Target, a DNA-binding response regulator from Betaproteobacteria: MQTIVPQALLIIDDHPVYREALAEILLKQFSTLGIDIKTASNANDGITLVDASEKNWVILLDVLMPGLNGLAGIKVFKQKHSVAHVVSISGLDTQIWEPKVVAAGATLFLSKNYTSLNIFQKLKPLFEDFQSNKAQSVAIEDHKLRLTQRQLEVLQLIALGHPNKIIADYLDIKEQTVKIHINQIFKELRVFNRTQAVLKAQKHQLLTAENVVSNHTP

Starting nanobody, numbered sequentially along the chain: QVQLQESGGGLVQPGGSLRLSCSASGSISSMNIVGWYRQALGKQRELVANILSNGGLLYIDSVKGRFTISRDNAKNMVYLQMNSLKPEDTAVYFCNAQKFPGGRKPRREDYWGQGTQVTVSS

Computed backbone of the complex, before any changes:
């Protein structure tokens, strides 16, 4: 399994005042974490920048841009091997648009009504897996995990390190069905990859380590 | 090829404890997953707790903190310590073992016990 480690943020927005103001504030905040910030005024320029770069990216993409490609832009960036996440940002109604952008592959939907600092706080977790640092556990919210029985079976096989094709063979289902279950597990655990899913399940004590008796070797 | 036999079920009051045991006729250390499922009347069988071959333990949320799964590989035994029992824990409890095939046999092998009744009632 391949993990994409984001190193940079690309802000794509055709409104220059908003784009530059947001970039300035995010640069101040993310520079302390070693994360680069770049901007583009349209999707095509953003694609050129990503394709020419050696970095892995989080894309902050305005849904409503010239060229009629808000949802299509999500799919284009999501297909790139160097794009870890696509985050949609918009002044449009969240209730209407969030399901559409998530279905197209966006990791998050953010409102332009948020302050730039609030936007930073919502983006920051996308880079924290990059640092592999778990020292921060300040506010504990009890989130009730609601995994189905099939999803628990898939999670167990993920925890054993099996790839999707092997999981499919063991469960006697199609590989595409395994991918669907994995996506739903990621949504329920609020994680973005298999490593995070296992760590999150351990943190919630859904998965724990076997006691001393299990270390006995006959 | 492995036969599993449960014991330790019974009637207990809410807040009480029971310890279930599962005896295996073969080596449980060679199994990829061993554990416990339960089936309440009129419900589908559901996972309760598993031990994974990499040492991981999995519990469903409703039993987390109350139930403890363990094993003794030398004795081929799997245990489920059930504390702070609630009426909703009432079910038939089944021991399960799963072996993942190698080579050209793609489907896992499932082994099940016959079940032991646990009833939590005042």
């Amino acid at each position: 399994m391949q993990t994409i480690v984001p190193q940079a943020l690309l802000i794509i927005d055709d409104h220059p005042v908003y784009r530059e103001a947001l970039a300035e504030i995010l640069l101040k905040q993310f520079s302390t974490l070693g994360i680069d910030i770049k901007t583009a005024s349209n999707a095509n320029d953003g694609i050129t920048l990503v394709d020419a770069s050696e970095k892995n990216w989080v894309i902050l993409l305005d849904v409503l841009m010239p060229g009629l490609n808000g949802l299509a832009g999500i799919k284009v960036f999501k297909q790139k091997h160097s794009v870890a996440h696509v985050v949609s940002i918009s002044g449009l109604d969240t209730q209407i648009w969030e399901p559409k952008v998530v279905a197209a592959g966006a990791t998050l939907f953010l409102s332009k009504n948020y302050t730039s600092l609030n936007i930073f706080q919502k983006l920051k977790p996308l880079f924290e897996d990059f640092q592999s640092n778990k020292a921060q556990s300040v506010a504990i919210e009890d989130h009730k995990l609601r995994l189905t029985q099939r999803q628990l079976e898939v999670l167990q096989l993920i925890a054993l390190g099996h790839p999707n094709k092997i999981i499919a063979d063991y469960l006697d289902i199609k590989e595409q069905t395994v991918k669907i279950h994995i996506n739903q597990i990621f949504k329920e655990l609020r994680v973005f990859n298999r490593t995070q899913a296992v760590l999150k399940a351990q943190k919630h004590q859904l998965l724990t380590a076997e006691n001393v008796v299990s270390n006995h070797t006959p | 090829q492995v036969q599993l036999q449960e014991s330790g079920g019974g009637l207990v009051q809410p807040g009480g404890s029971l310890r279930l045991s599962c005896s295996a006729s073969g080596s449980i250390s060679s199994m990829n997953i061993v554990g416990w499922y339960r089936q309440a009347l009129g419900k589908q069988r559901e996972l309760v707790a598993n031990i994974l071959s990499n040492g991981g333990l999995l519990y469903i949320d409703s039993v987390k903190g109350r139930f403890t799964i363990s094993r003794d590989n030398a004795k081929n035994m799997v245990y489920l310590q059930m504390n702070s029992l609630k009426p909703e824990d009432t079910a038939v409890y089944f021991c399960n073992a799963q072996k993942f095939p190698g080579g050209r046999k793609p489907r896992r092998e499932d082994y099940w016990g016959q079940g032991t009744q646990v009833t939590v009632s005042s």

All structures and binding effects described here were computed, not measured experimentally.

## Step 1: R108G

R108G removed a CDR3 side chain that formed a salt bridge with target Glu153. The predicted effect on binding was detrimental, so the starting design remained the running best. The variant could not be placed reliably; losing the charge pair or loosening the loop may have been responsible.

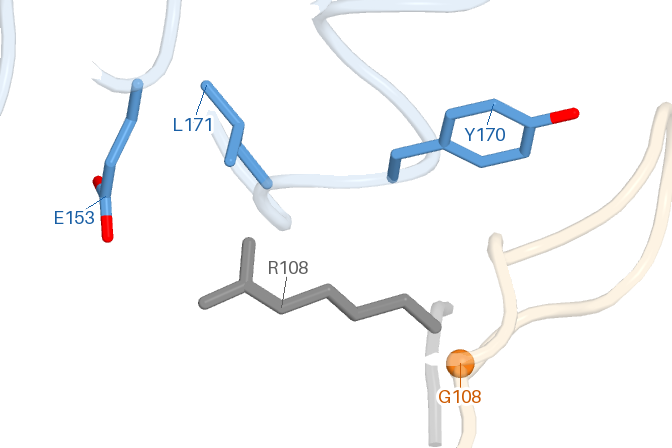
R108G overlaid on the earlier pose, with the old side chain gray, the new residue orange, and target Glu153, Tyr170 and Leu171 blue. The close-ups each come from a single predicted structure, whose polar contacts are dashed; a bond that most other predictions lack is treated as absent in the text.

## Step 2: Y59V

Y59V changed a CDR2 residue that shared a backbone hydrogen bond with target Leu206. Predicted affinity went up, and the variant became the running best. Valine kept the bond, and binder Leu58 gained packing against target Leu206. A β-branched residue may have favored the extended backbone needed for this pairing.

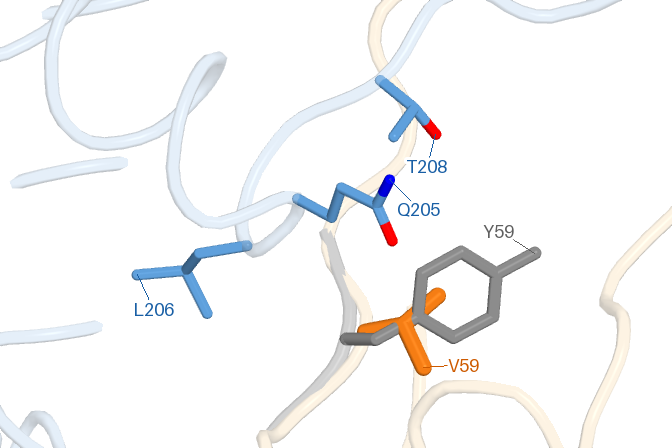
Y59V beside target Gln205, Leu206 and Thr208.

## Step 3: L58F

L58F enlarged a CDR2 side chain nestled against target Leu152, Gln156, Leu206 and Leu207. For modelled binding, the mutation was very harmful, and it was dropped. No dependable pose emerged, possibly because the ring did not fit where leucine had.

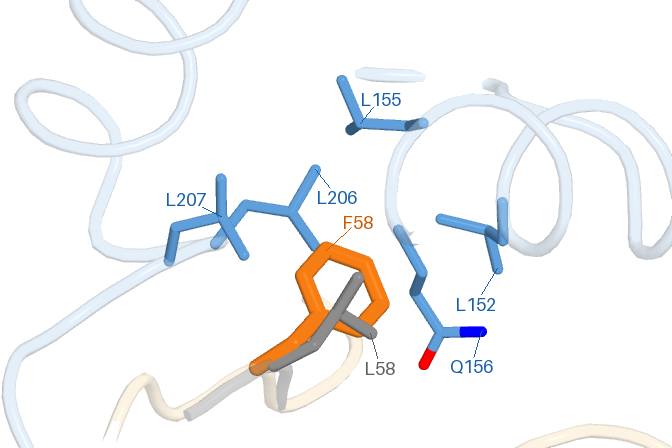
L58F overlaid on the earlier pose, with target Leu152, Leu155, Gln156, Leu206 and Leu207.

## Step 4: L57D

L57D replaced a CDR2 leucine that paired backbones with target Thr208 and rested against target Ala209 and Glu210. The computed effect was strongly detrimental, and leucine stayed. The binding geometry was uncertain, but aspartate plausibly sacrificed nonpolar packing and repelled the nearby glutamate.

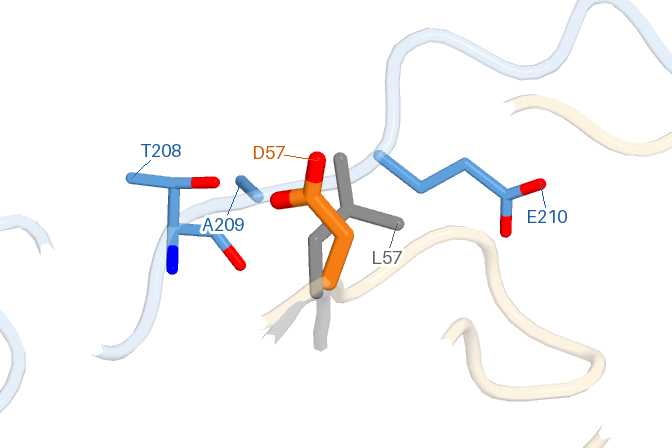
L57D overlaid on the earlier pose, with target Thr208, Ala209 and Glu210.

## Step 5: P101I

P101I replaced a CDR3 proline that only grazed target Tyr170. Predicted affinity rose, and the mutation joined the running best. Isoleucine made equally little contact, but binder Arg108 now packed against that tyrosine. Removing proline may have let the loop settle more favorably.

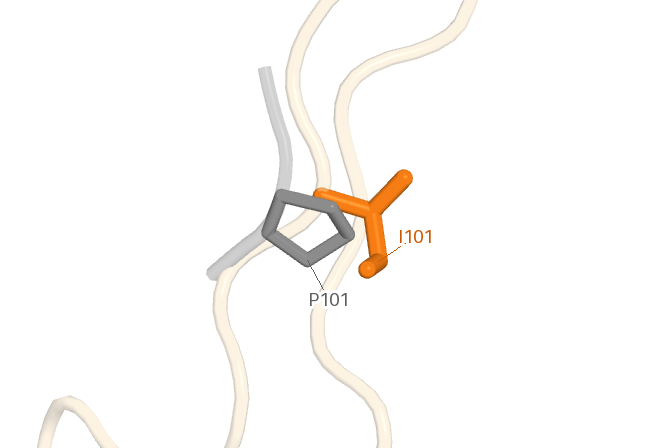
P101I, with no target residue near enough to be drawn.

## Step 6: L52Y

L52Y altered a CDR2 residue lying against target Gln156 and Leu160. For predicted binding, it was very harmful and was discarded. The variant had no reliable pose; tyrosine may have been too bulky to lie against this target helix.

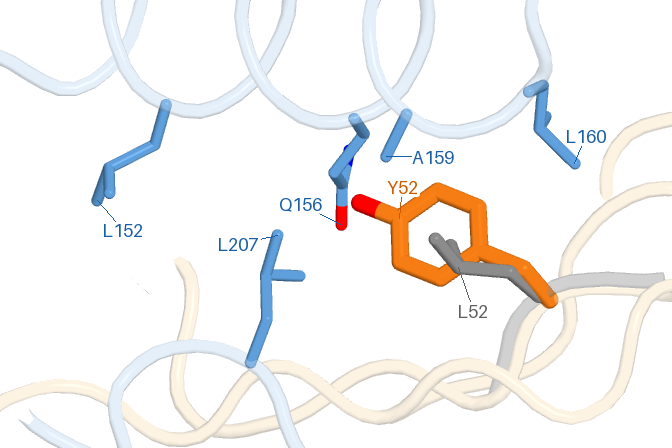
L52Y overlaid on the earlier pose, with target Leu152, Gln156, Ala159, Leu160 and Leu207.

## Step 7: V59Y

V59Y restored the original CDR2 tyrosine where valine shared a backbone hydrogen bond with target Leu206. The modelled effect was detrimental, so valine was retained. This time tyrosine lacked the bond and only brushed target Leu206 and Thr208, consistent with valine supporting the pairing more dependably.

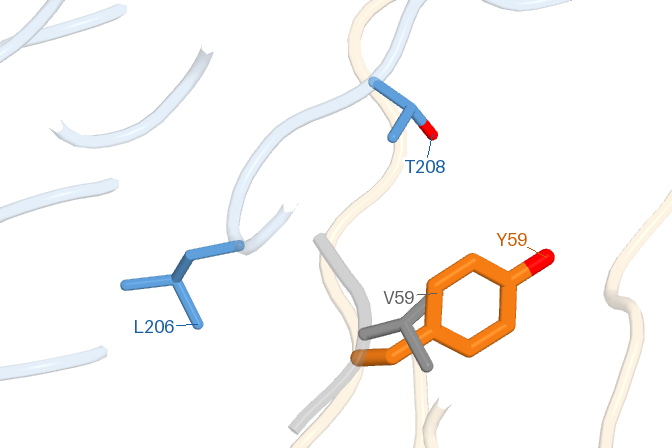
V59Y beside target Leu206 and Thr208.

## Step 8: G56L

G56L added a side chain to a CDR2 position in marginal contact with target Thr208. Predicted affinity went up, and this became the running best. Leucine lightly touched target Ala159, Gln202, Thr208 and Ala209, while binder Leu57 lost its packing against target Ala209. Wider surface coverage may have helped, though such faint contacts did not clearly explain the gain.

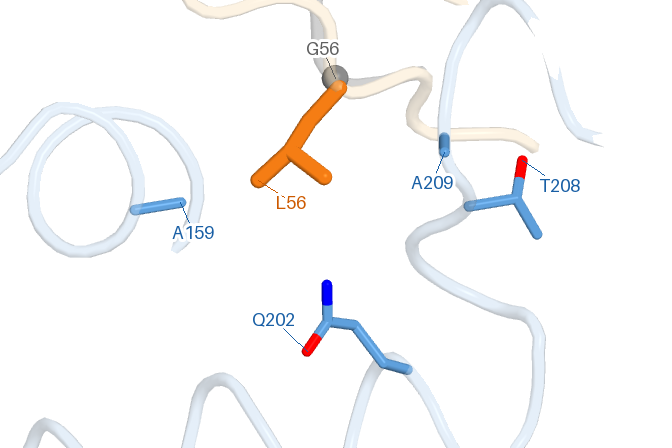
G56L among target Ala159, Gln202, Thr208 and Ala209.

## Step 9: I101L

I101L shifted the branching of a CDR3 side chain that scarcely reached target Tyr170. For computed binding, it was essentially inconsequential, and isoleucine stayed. Leucine was just as peripheral, suggesting that the exact branching mattered little here.

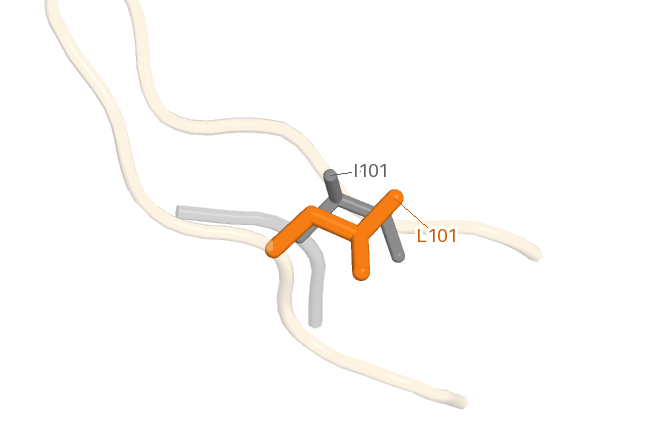
I101L, with no target residue close enough to show.

## Step 10: R108L

R108L replaced the CDR3 arginine, which by then lay against target Tyr170. The predicted effect was detrimental, and the running best kept arginine. Leucine made a backbone hydrogen bond with that tyrosine in place of the packing. Together with R108G, this suggested that arginine's reach or positive charge was useful.

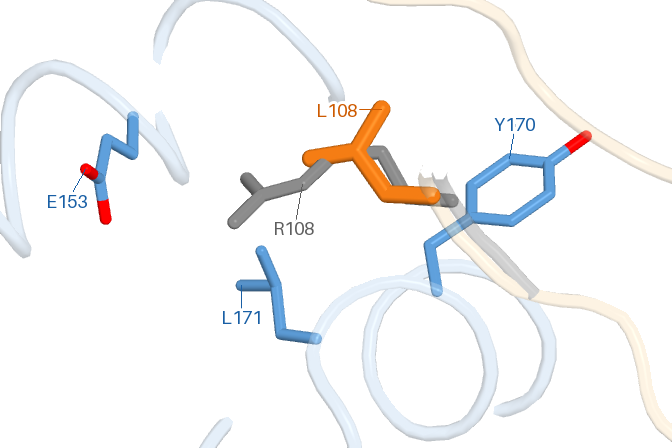
R108L near target Glu153, Tyr170 and Leu171.

## Step 11: N54F

N54F replaced a CDR2 asparagine that hydrogen-bonded to the backbone of target Ala159 and leaned on target Leu160. Predicted affinity fell sharply, and the mutation was dropped. Phenylalanine kept the packing but lost the bond, and binder Ile33 no longer packed against target Gln156. Extra nonpolar surface apparently could not replace the small polar anchor.

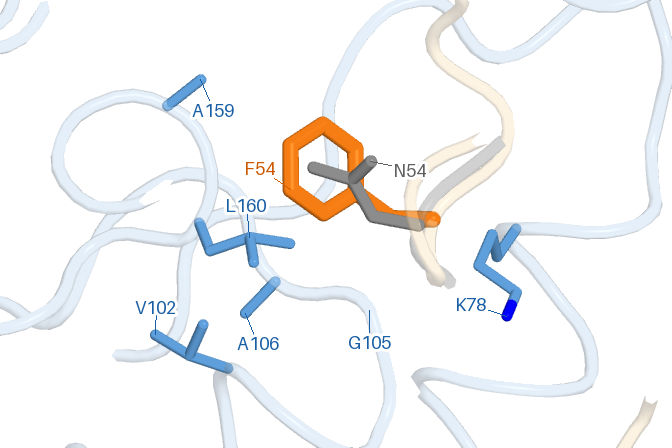
N54F, with the old binder overlaid on the new pose, near target Lys78, Val102, Gly105, Ala106, Ala159 and Leu160.

## Step 12: L58S

L58S shortened the CDR2 side chain then touching target Gln156, Leu206 and Leu207. For modelled binding, it was very harmful and was not kept. Serine contacted target Leu152 and hydrogen-bonded to target Gln156. Binder Leu47 and Leu57 gained packing against target Gln149 and Thr208, respectively, and binder Lys64 switched its hydrogen bond from the target backbone at His204 to Gln205.

However, binder Val59 lost its backbone bond to target Leu206, and binder Ile33 lost its packing against target Gln156. With phenylalanine also disfavored, leucine's size and shape probably helped keep this region aligned.

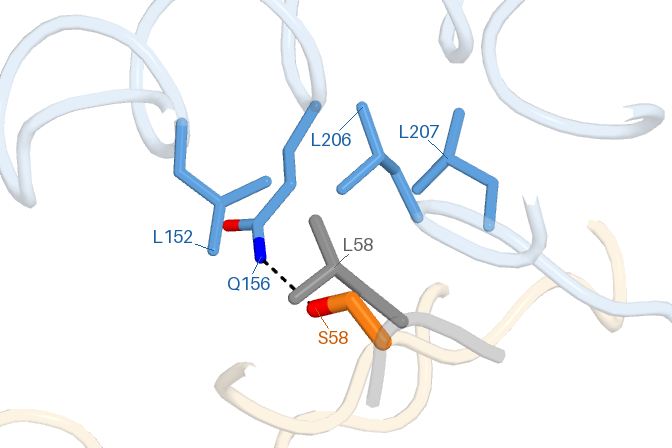
L58S among target Leu152, Gln156, Leu206 and Leu207.

## Step 13: N54Y

N54Y exchanged the CDR2 asparagine that bonded to target Ala159 and packed against target Leu160. The computed effect was strongly detrimental, leaving the running best unchanged. Tyrosine lost the bond and only skimmed target Leu160. Neither aromatic residue seemed able to reproduce the close fit of the short amide.

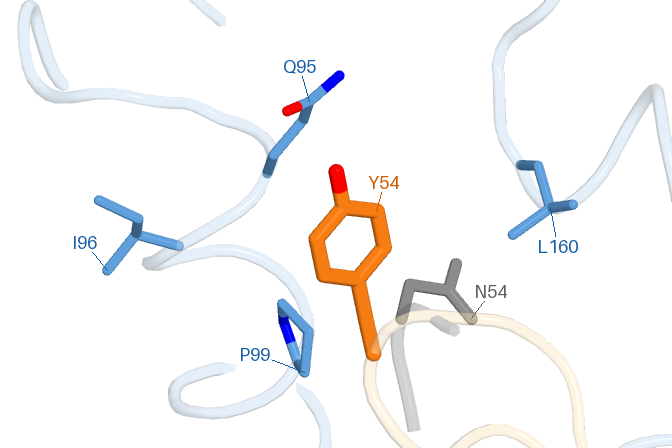
N54Y, with the old binder overlaid on the new pose, near target Gln95, Ile96, Pro99 and Leu160.

## Step 14: L52Y

L52Y was applied to the updated running best, where the CDR2 leucine still met target Gln156 and Leu160. Predicted affinity again dropped steeply, and leucine was retained. Once more no trustworthy pose emerged, suggesting that the intervening G56L had not made room for the ring.

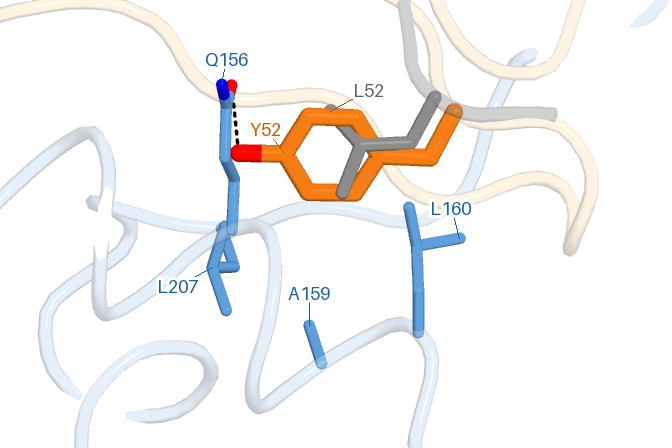
L52Y overlaid on the earlier pose, with target Gln156, Ala159, Leu160 and Leu207.

## Step 15: F100L

F100L replaced a CDR3 ring seated against target Leu157, Leu160, His162 and Tyr170. For predicted binding, it made little difference, and phenylalanine stayed. Leucine still packed against target Leu157 and Tyr170, while binder Ile33 lost its packing against target Gln156. The remaining hydrophobic contacts may have been sufficient.

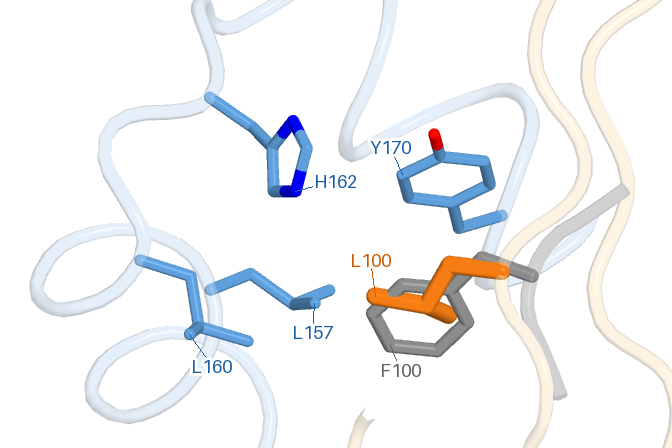
F100L among target Leu157, Leu160, His162 and Tyr170.

## Final design and target preferences

The overall best design carried G56L, Y59V and P101I. It was predicted to bind far better than the start, with a confidently modelled interface.

Final sequence: QVQLQESGGGLVQPGGSLRLSCSASGSISSMNIVGWYRQALGKQRELVANILSNGLLLVIDSVKGRFTISRDNAKNMVYLQMNSLKPEDTAVYFCNAQKFIGGRKPRREDYWGQGTQVTVSS

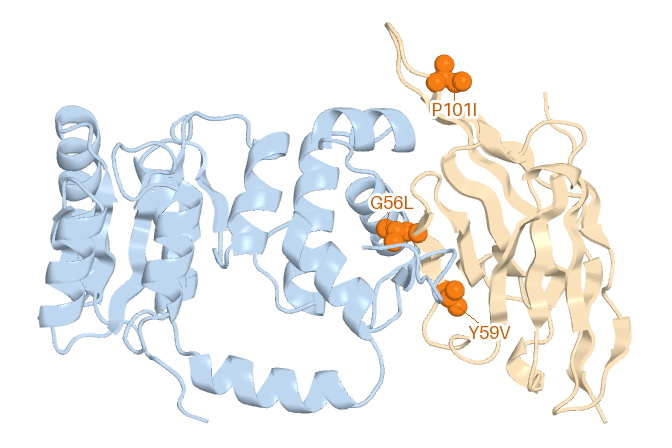
The final complex, with the target pale blue, the binder pale orange, and side chains that differ from the start as orange spheres.

The predictions favored a CDR2 whose Gly55, Leu57 and Val59 paired backbones with target Glu210, Thr208 and Leu206, respectively. Alongside it, binder Ile33, Leu52 and Leu58 packed around target Gln156, binder Asn50 hydrogen-bonded to that glutamine, and binder Asn54 bonded to the backbone of target Ala159. The nanobody's framework added contacts through Leu47, Asp61, Lys64 and Arg71, none of which was varied.

In CDR2, the preferred side chains were leucine at 52, 56, 57 and 58, a small amide at 54, and valine over tyrosine at 59. In CDR3, near target Tyr170, the predictions accepted phenylalanine or leucine at 100, and favored an aliphatic residue over proline at 101 and arginine at 108. They argued against aromatic rings at binder positions 52, 54 and 58, serine at 58, an acid at 57, and glycine or leucine at 108.